Student: The target is Activator of Hsp90 ATPase homologue 1/2-like C-terminal domain-containing protein, from unclassified Gemmatimonadota.

Target sequence: MSTRAESDVLVVRRLLPVPRQRVFAAWLDPESLARWMCPGQMTRATAEVDARVGGKFLIVMHHGDLSHEHRGEYLVIEPPSLLSFTWISAATDHQPTVVTVELQERGGGTELTLTHQRLPRARIGAHRSGWTDIVRKLEVELTASK

Starting minibinder: MSDEDLFESPKAKKIVRYFRMLLERYRDDPEWRKLIFDAYRIRIRSLPPKEYEEVLRYIDEVERR

Here is the predicted structure of the unmutated complex.
């Protein structure tokens, strides 16, 4: 495969000091998602989740009076190690994209790798920043609730 | 005989079963089919190398249909 200068695939990695089972559960729990699935200065999310392969979700991120809808469908649910879902929003130019979350055991913690494919090239930078911040908030969420 | 029976390991069988289920649901939707192929090419990376190559070949064959 000949690649362009950089891959069209976004990758974000983070080492989390909690077991994979807790990290995995947070990605499918609407109450948990509502606390951490919003980047930056967005104040809160709301989440509706049908946590099964072929199930759908709606996550709404709130910023003041504005809301940003993110919709998708679960393609892979393999606890505790792998979750994949489609991701469609105004920030994907309403194009369907796919996110995969891989969780690998590292001692007593978890290496999280998030891969986002089919993302429009102009949207990669903003999504890298957004996902990086969201995964940081996930760490805070999981370590605050020890 | 379903396509999952072409594979011996329980993990490979489960992967192929869900893959086919999603593709059948979206058989008339080329955009969603592309996303399913993308997701499952990542999914199979956790398989041992021989199984990975076998399931990848199967996925590639299905995509060409």
């Amino acid at each position: 495969m000949s690649t362009r200068a950089e891959s069209d695939v976004l990758v974000v990695r983070r080492l989390l000091p909690v077991p994979r089972q807790r990290v995995f559960a947070a990605w499918l729990d609407p109450e948990s998602l509502a606390r951490w699935m919003c980047p930056g200065q967005m104040t809160r999310a709301t989440a509706e989740v049908d946590a099964r392969v072929g199930g759908k979700f709606l996550i709404v991120m709130h910023h003041g009076d504005l809301s940003h809808e993110h919709r998708g469908e679960y393609l892979v649910i393999e606890p505790p190690s792998l979750l994949s879902f489609t991701w469609i929003s105004a920030a994907t130019d309403h194009q369907p994209t796919v996110v995969t979350v891989e969780l690998q055991e590292r001692g007593g913690g978890t290496e999280l790798t998030l891969t986002h494919q089919r993302l429009p090239r102009a949207r990669i930078g903003a999504h890298r920043s957004g996902w990086t911040d969201i995964v940081r908030k996930l760490e805070v969420e999981l370590t605050a609730s020890k | 005989m379903s396509d999952e029976d072409l594979f011996e390991s329980p993990k490979a069988k489960k992967i192929v079963r869900y893959f086919r289920m999603l593709l059948e649901r979206y058989r008339d939707d080329p955009e969603w089919r592309k996303l399913i192929f993308d997701a499952y090419r990542i999914r199979i990376r956790s398989l041992p190398p021989k199984e990975y190559e076998e399931v990848l070949r199967y996925i590639d064959e299905v995509e060409r249909r």

Tutor: All structures and outcomes here are computed predictions, and real binding may differ.

Student: The first step changes binder tyrosine 26 to phenylalanine and leucine 35 to isoleucine. Tyr26 hydrogen-bonds to target Glu73, while Leu35 rests against target Pro96, Val98 and Arg118. What happens?

Tutor: The pair is predicted to be harmful, leaving no reliable pose. Losing the hydroxyl or adding a branch near the helix backbone could be responsible.

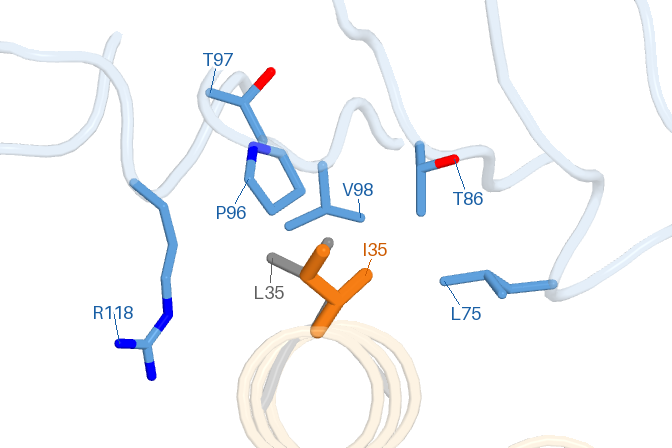
Leucine 35 to isoleucine, overlaid on the parent's pose near target Pro96, Val98 and Arg118, with the old side chain gray, the new orange and target residues blue. Throughout, dashed lines are the polar contacts of just the one model drawn; the description keeps to bonds found in a majority of the models.

Student: And leucine 35 to glutamine alone, at that same patch?

Tutor: The modelled interface deteriorates, and the binder's placement becomes uncertain. A polar amide probably suits target Pro96 and Val98 poorly.

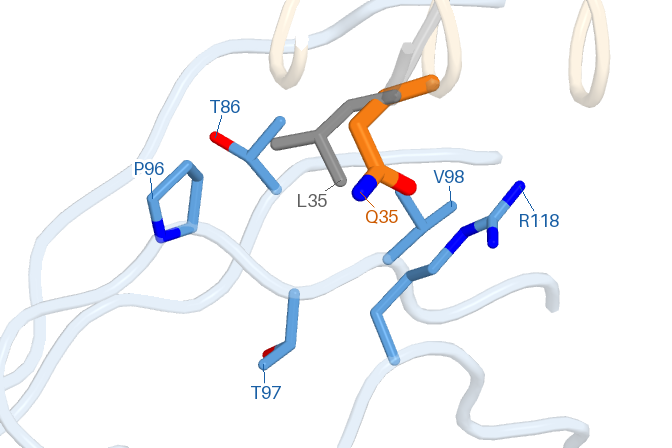
Leucine 35 to glutamine near target Pro96, Val98 and Arg118.

Student: What about lysine 50 to glutamate, in the binder's third helix, where it has no stable target contact?

Tutor: It is predicted to be harmless but is not kept. Glu50 also stays clear of the target, which may explain the tolerance, although binder Arg25 stops packing against target Gly54.

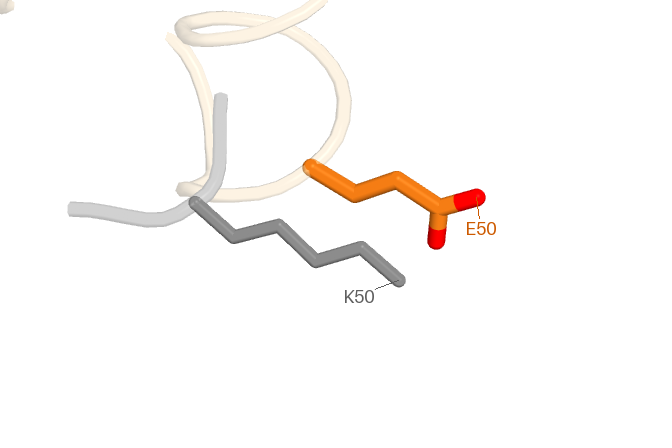
Lysine 50 to glutamate, with no target residue nearby.

Student: In the first helix, what of lysine 14 to methionine with tyrosine 18 to phenylalanine? Only Tyr18 has a steady contact, with target Val53.

Tutor: Together they are predicted to be harmful, and no dependable pose emerges. Both remove polar groups, but the contacts don't explain the setback.

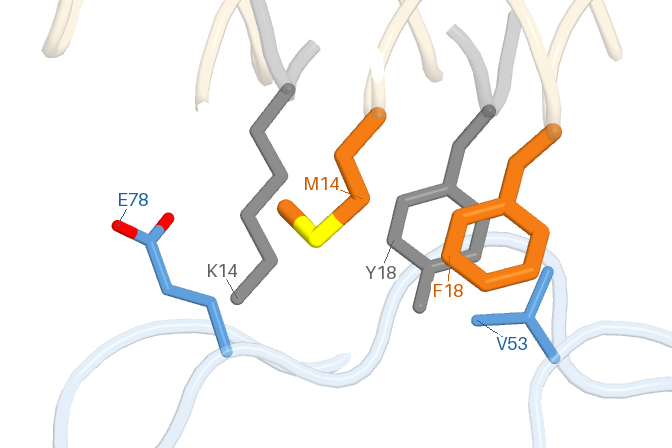
Lysine 14 to methionine and tyrosine 18 to phenylalanine, with target Val53 and Glu78.

Student: Binder Asp38, in the second helix, forms a salt bridge with target Arg118. How does aspartate 38 to asparagine fare?

Tutor: The modelled interface deteriorates, with no trustworthy pose. Asparagine presumably gives up the charge pairing without offering much nonpolar surface in return.

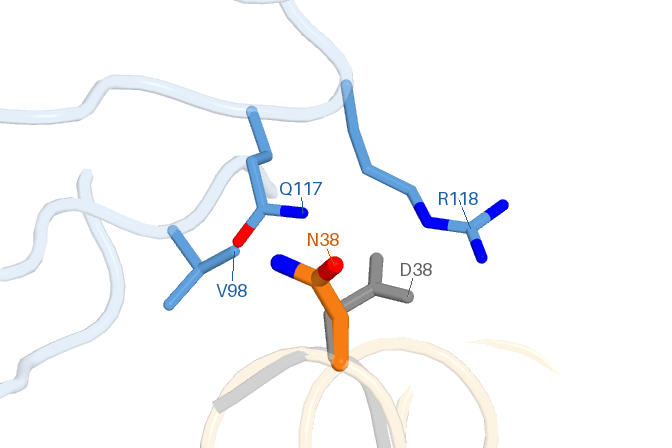
Aspartate 38 to asparagine, overlaid on the parent's pose near target Gln117 and Arg118.

Student: And valine 62 to glutamate? That third-helix valine makes no lasting contact with the target.

Tutor: The modelled interface improves greatly, and this becomes the parent sequence. Glu62 stays off the target too, while binder Asp38 now touches target Gln117. The contacts hardly account for so large a gain.

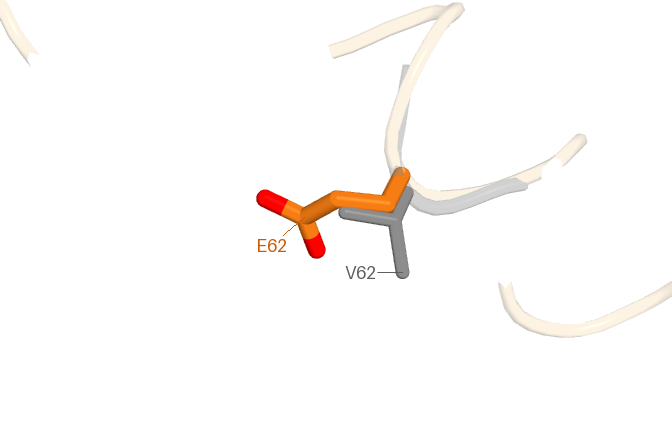
Valine 62 to glutamate, with no target residue nearby.

Student: With Asp38 now meeting target Gln117 and Arg118, what does aspartate 38 to leucine do?

Tutor: It is predicted to be helpful and is carried forward. Leu38 lies against both residues, and binder Glu31 takes over the salt bridge to Arg118, which binder Lys34 stops packing against. Unlike asparagine, leucine may repay the lost charge by covering the nonpolar stems of those side chains.

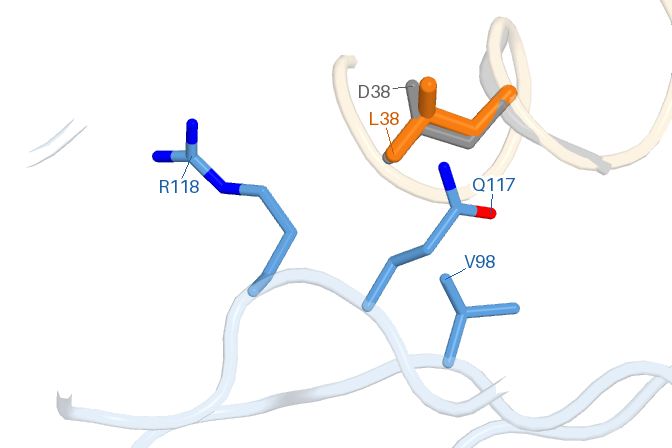
Aspartate 38 to leucine beside target Val98, Gln117 and Arg118.

Student: Next come leucine 35 to phenylalanine and arginine 43 to alanine. Leu35 contacts target Thr86, Pro96, Thr97, Val98 and Arg118. Arg43 lies on target Val76 and Leu82 and pairs with Glu78.

Tutor: This step is predicted to be very harmful, with no credible pose. The ring may crowd its site, or alanine may leave the other patch bare.

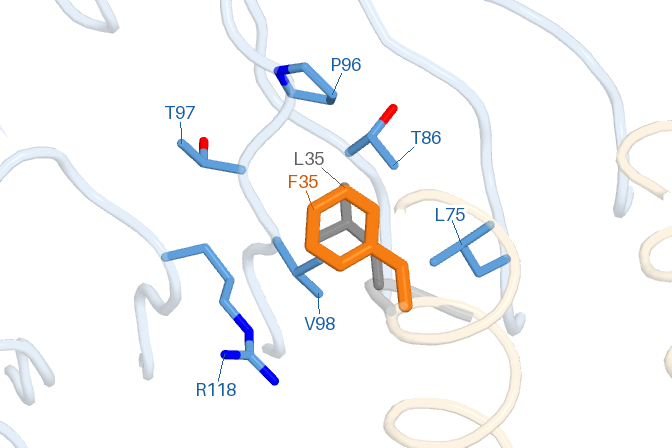
Leucine 35 to phenylalanine near target Thr86, Pro96 and Val98.

Student: What about leucine 35 to glutamate, at the same site, with alanine 39 to methionine? Ala39 sits against target Leu75.

Tutor: The modelled interface deteriorates sharply, and the pose is unresolved. A charge beside target Val98 could be costly, as could extra bulk against Leu75.

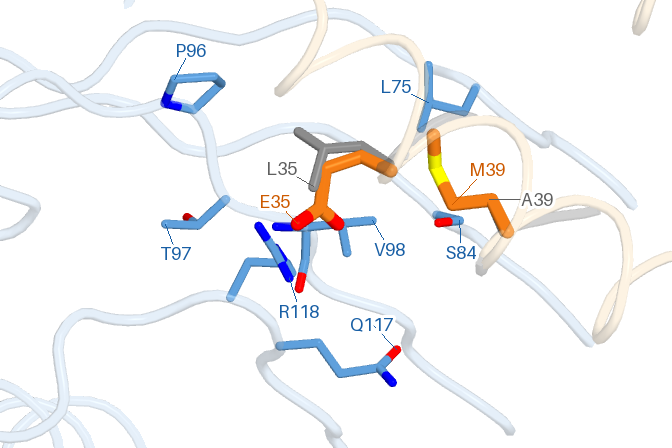
Leucine 35 to glutamate and alanine 39 to methionine, overlaid on the parent's pose near target Leu75, Pro96 and Val98.

Student: Binder Tyr40 touches target Leu75 and Val76 and hydrogen-bonds to the Leu75 backbone. And tyrosine 40 to isoleucine?

Tutor: That alone is predicted to be very harmful, leaving no convincing placement. Isoleucine lacks both the ring and the hydroxyl, which likely anchor the helix to this strand.

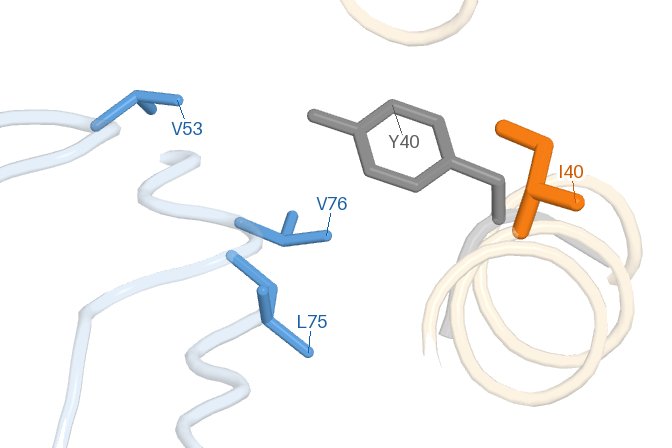
Tyrosine 40 to isoleucine near target Leu75 and Val76.

Student: How about tryptophan 32 to tyrosine with leucine 35 to alanine? Trp32 covers target Glu73, Thr86, Ile88 and Pro96, next to Leu35's patch.

Tutor: The modelled interface improves, so both join the parent sequence. Tyr32 hydrogen-bonds to target Glu73 and Thr86 while resting on Thr86 and Pro96, and Ala35 only grazes the surface. Binder Glu31 and Lys34 gain packing on target Pro96 and Arg118, respectively, while binder Ile42 leaves target Thr100. The new bonds may outweigh the lost bulk, but neither substitution can be credited alone.

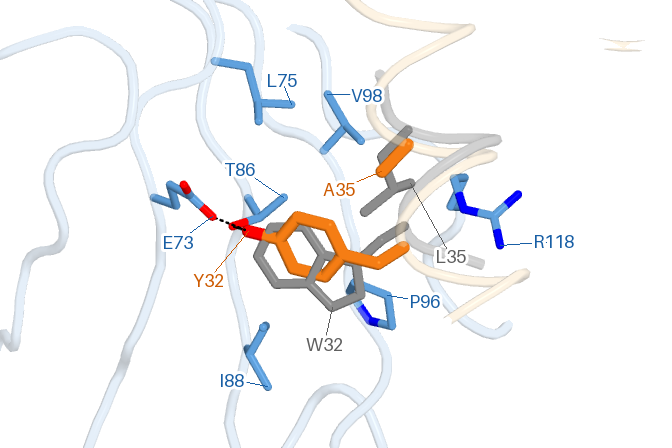
Tryptophan 32 to tyrosine and leucine 35 to alanine near target Glu73, Thr86 and Pro96.

Student: And leucine 22 to lysine with arginine 43 to glutamate? Leu22 touches target Leu75, and Arg43 now contacts just target Val76 and Leu82.

Tutor: The pair is predicted to be very harmful, and no pose can be trusted. Lysine brings charge to a hydrophobic contact, while glutamate may be repelled by target Glu78.

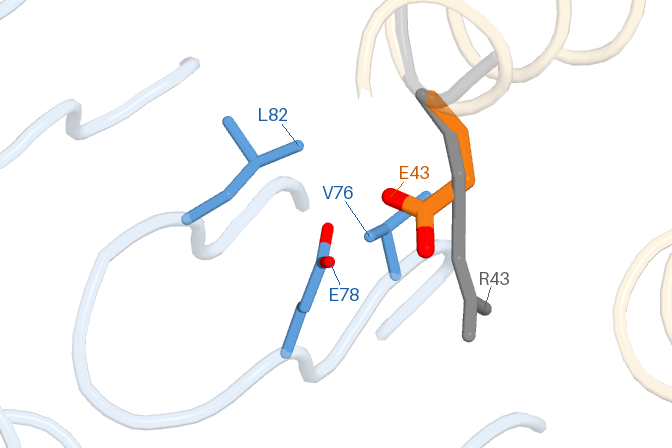
Arginine 43 to glutamate, overlaid on the parent's pose near target Val76, Glu78 and Leu82.

Student: What of serine 46 to asparagine, a second-helix position without a persistent target contact?

Tutor: It is predicted to be harmless, and the parent sequence stays. Asn46 gains no stable contact, so there is probably little at stake.

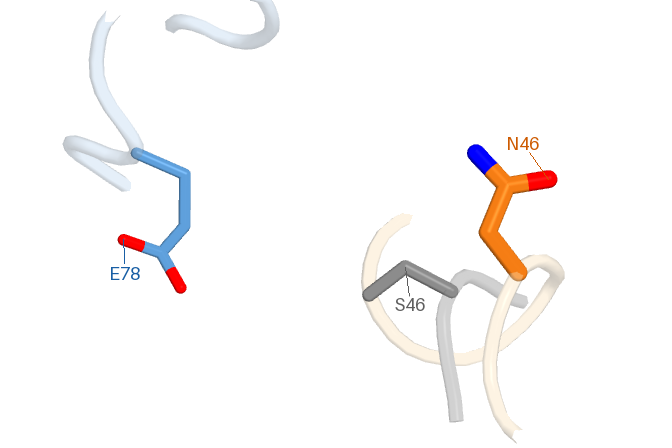
Serine 46 to asparagine, with target Glu78.

Student: Suppose we take tyrosine 32 to arginine and alanine 35 to leucine. Tyr32 bonds to target Glu73 and Thr86, while Ala35 skims the neighboring patch.

Tutor: The modelled interface deteriorates. Leu35 regains its old contacts, but Arg32 keeps only target Pro96, and the packing by binder Glu31 and Lys34 is lost. Restored bulk apparently cannot offset the missing ring and hydrogen bonds, though the two effects aren't separated.

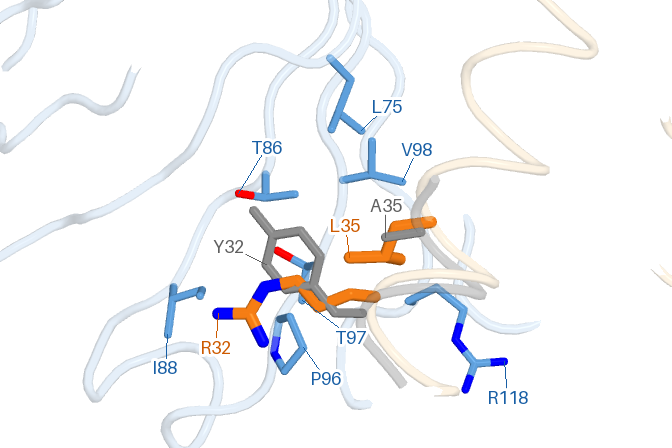
Tyrosine 32 to arginine and alanine 35 to leucine near target Thr86, Pro96 and Val98.

Student: What about leucine 22 to asparagine, at target Leu75, with arginine 43 to leucine, at target Val76 and Leu82?

Tutor: The modelled interface deteriorates severely, with no reliable pose. Asparagine may be too polar for Leu75, or leucine too short to replace arginine.

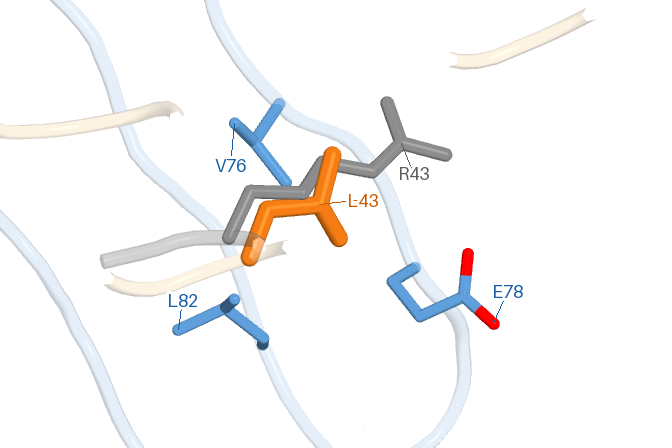
Arginine 43 to leucine near target Val76, Glu78 and Leu82.

Student: And arginine 43 to tryptophan by itself, against those same Val76 and Leu82?

Tutor: It is predicted to be harmless, though it isn't adopted. Trp43 keeps both contacts and also touches and hydrogen-bonds to target Glu78. Reach and a hydrogen-bond donor seem to matter more here than positive charge.

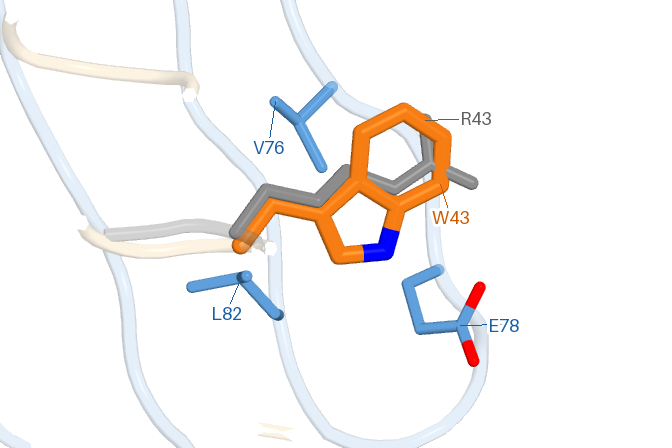
Arginine 43 to tryptophan near target Val76, Glu78 and Leu82.

Student: How does tyrosine 32 to methionine fare, given Tyr32's bonds to target Glu73 and Thr86 and its packing on Thr86 and Pro96?

Tutor: It is predicted to be very harmful. Met32 keeps that packing but forms neither bond. Since tryptophan also supported a pose without those bonds, the ring probably contributes alongside the hydroxyl.

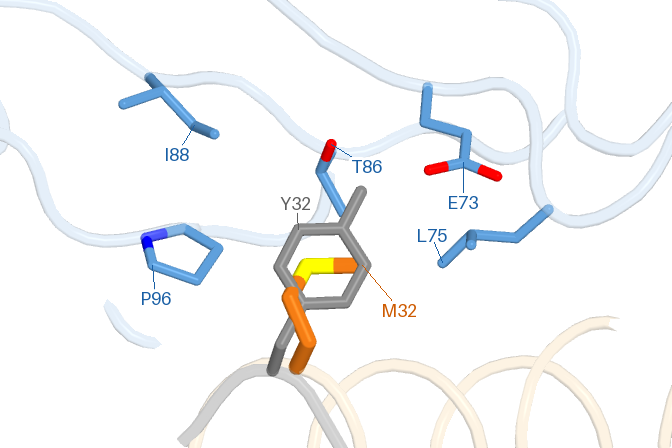
Tyrosine 32 to methionine near target Glu73, Thr86 and Pro96.

Student: Which design comes out best, and what does this target want?

Tutor: The best combines valine 62 to glutamate, aspartate 38 to leucine, tryptophan 32 to tyrosine and leucine 35 to alanine. Its modelled interface is confident and greatly improved over the start.

Final sequence: MSDEDLFESPKAKKIVRYFRMLLERYRDDPEYRKAIFLAYRIRIRSLPPKEYEEVLRYIDEEERR

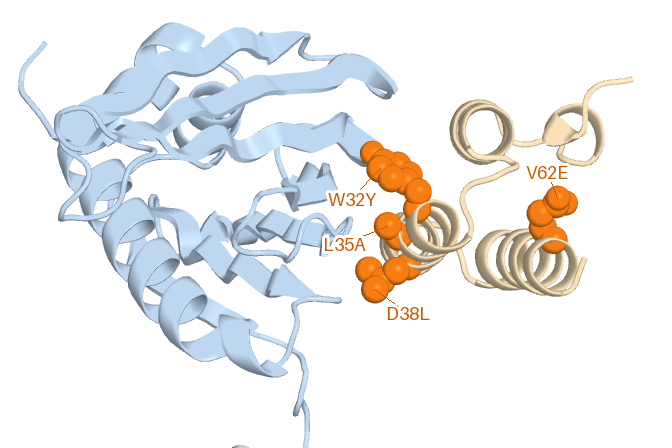
The final complex, with the target pale blue, the binder pale orange and side chains changed from the start as orange spheres.

Tutor: The predictions favor tyrosines at binder positions 32 and 40, the former bonding to target Glu73 and Thr86, the latter to the Leu75 backbone. They favor leucine at 38 against target Gln117 and Arg118, with binder Glu31 supplying the salt bridge, and arginine or tryptophan at 43 over target Val76 and Leu82. Alanine suits 35 when paired with Tyr32, and Glu62 helps for unclear reasons.

With less certainty, since they changed only in pairs, the predictions favor keeping binder Leu22 and Ala39 against target Leu75, Tyr18 against Val53 and Tyr26 against Glu73. They argue against polar side chains at 22 or 35, a neutral amide at 38, and giving up the hydrogen-bonding rings at 32 and 40.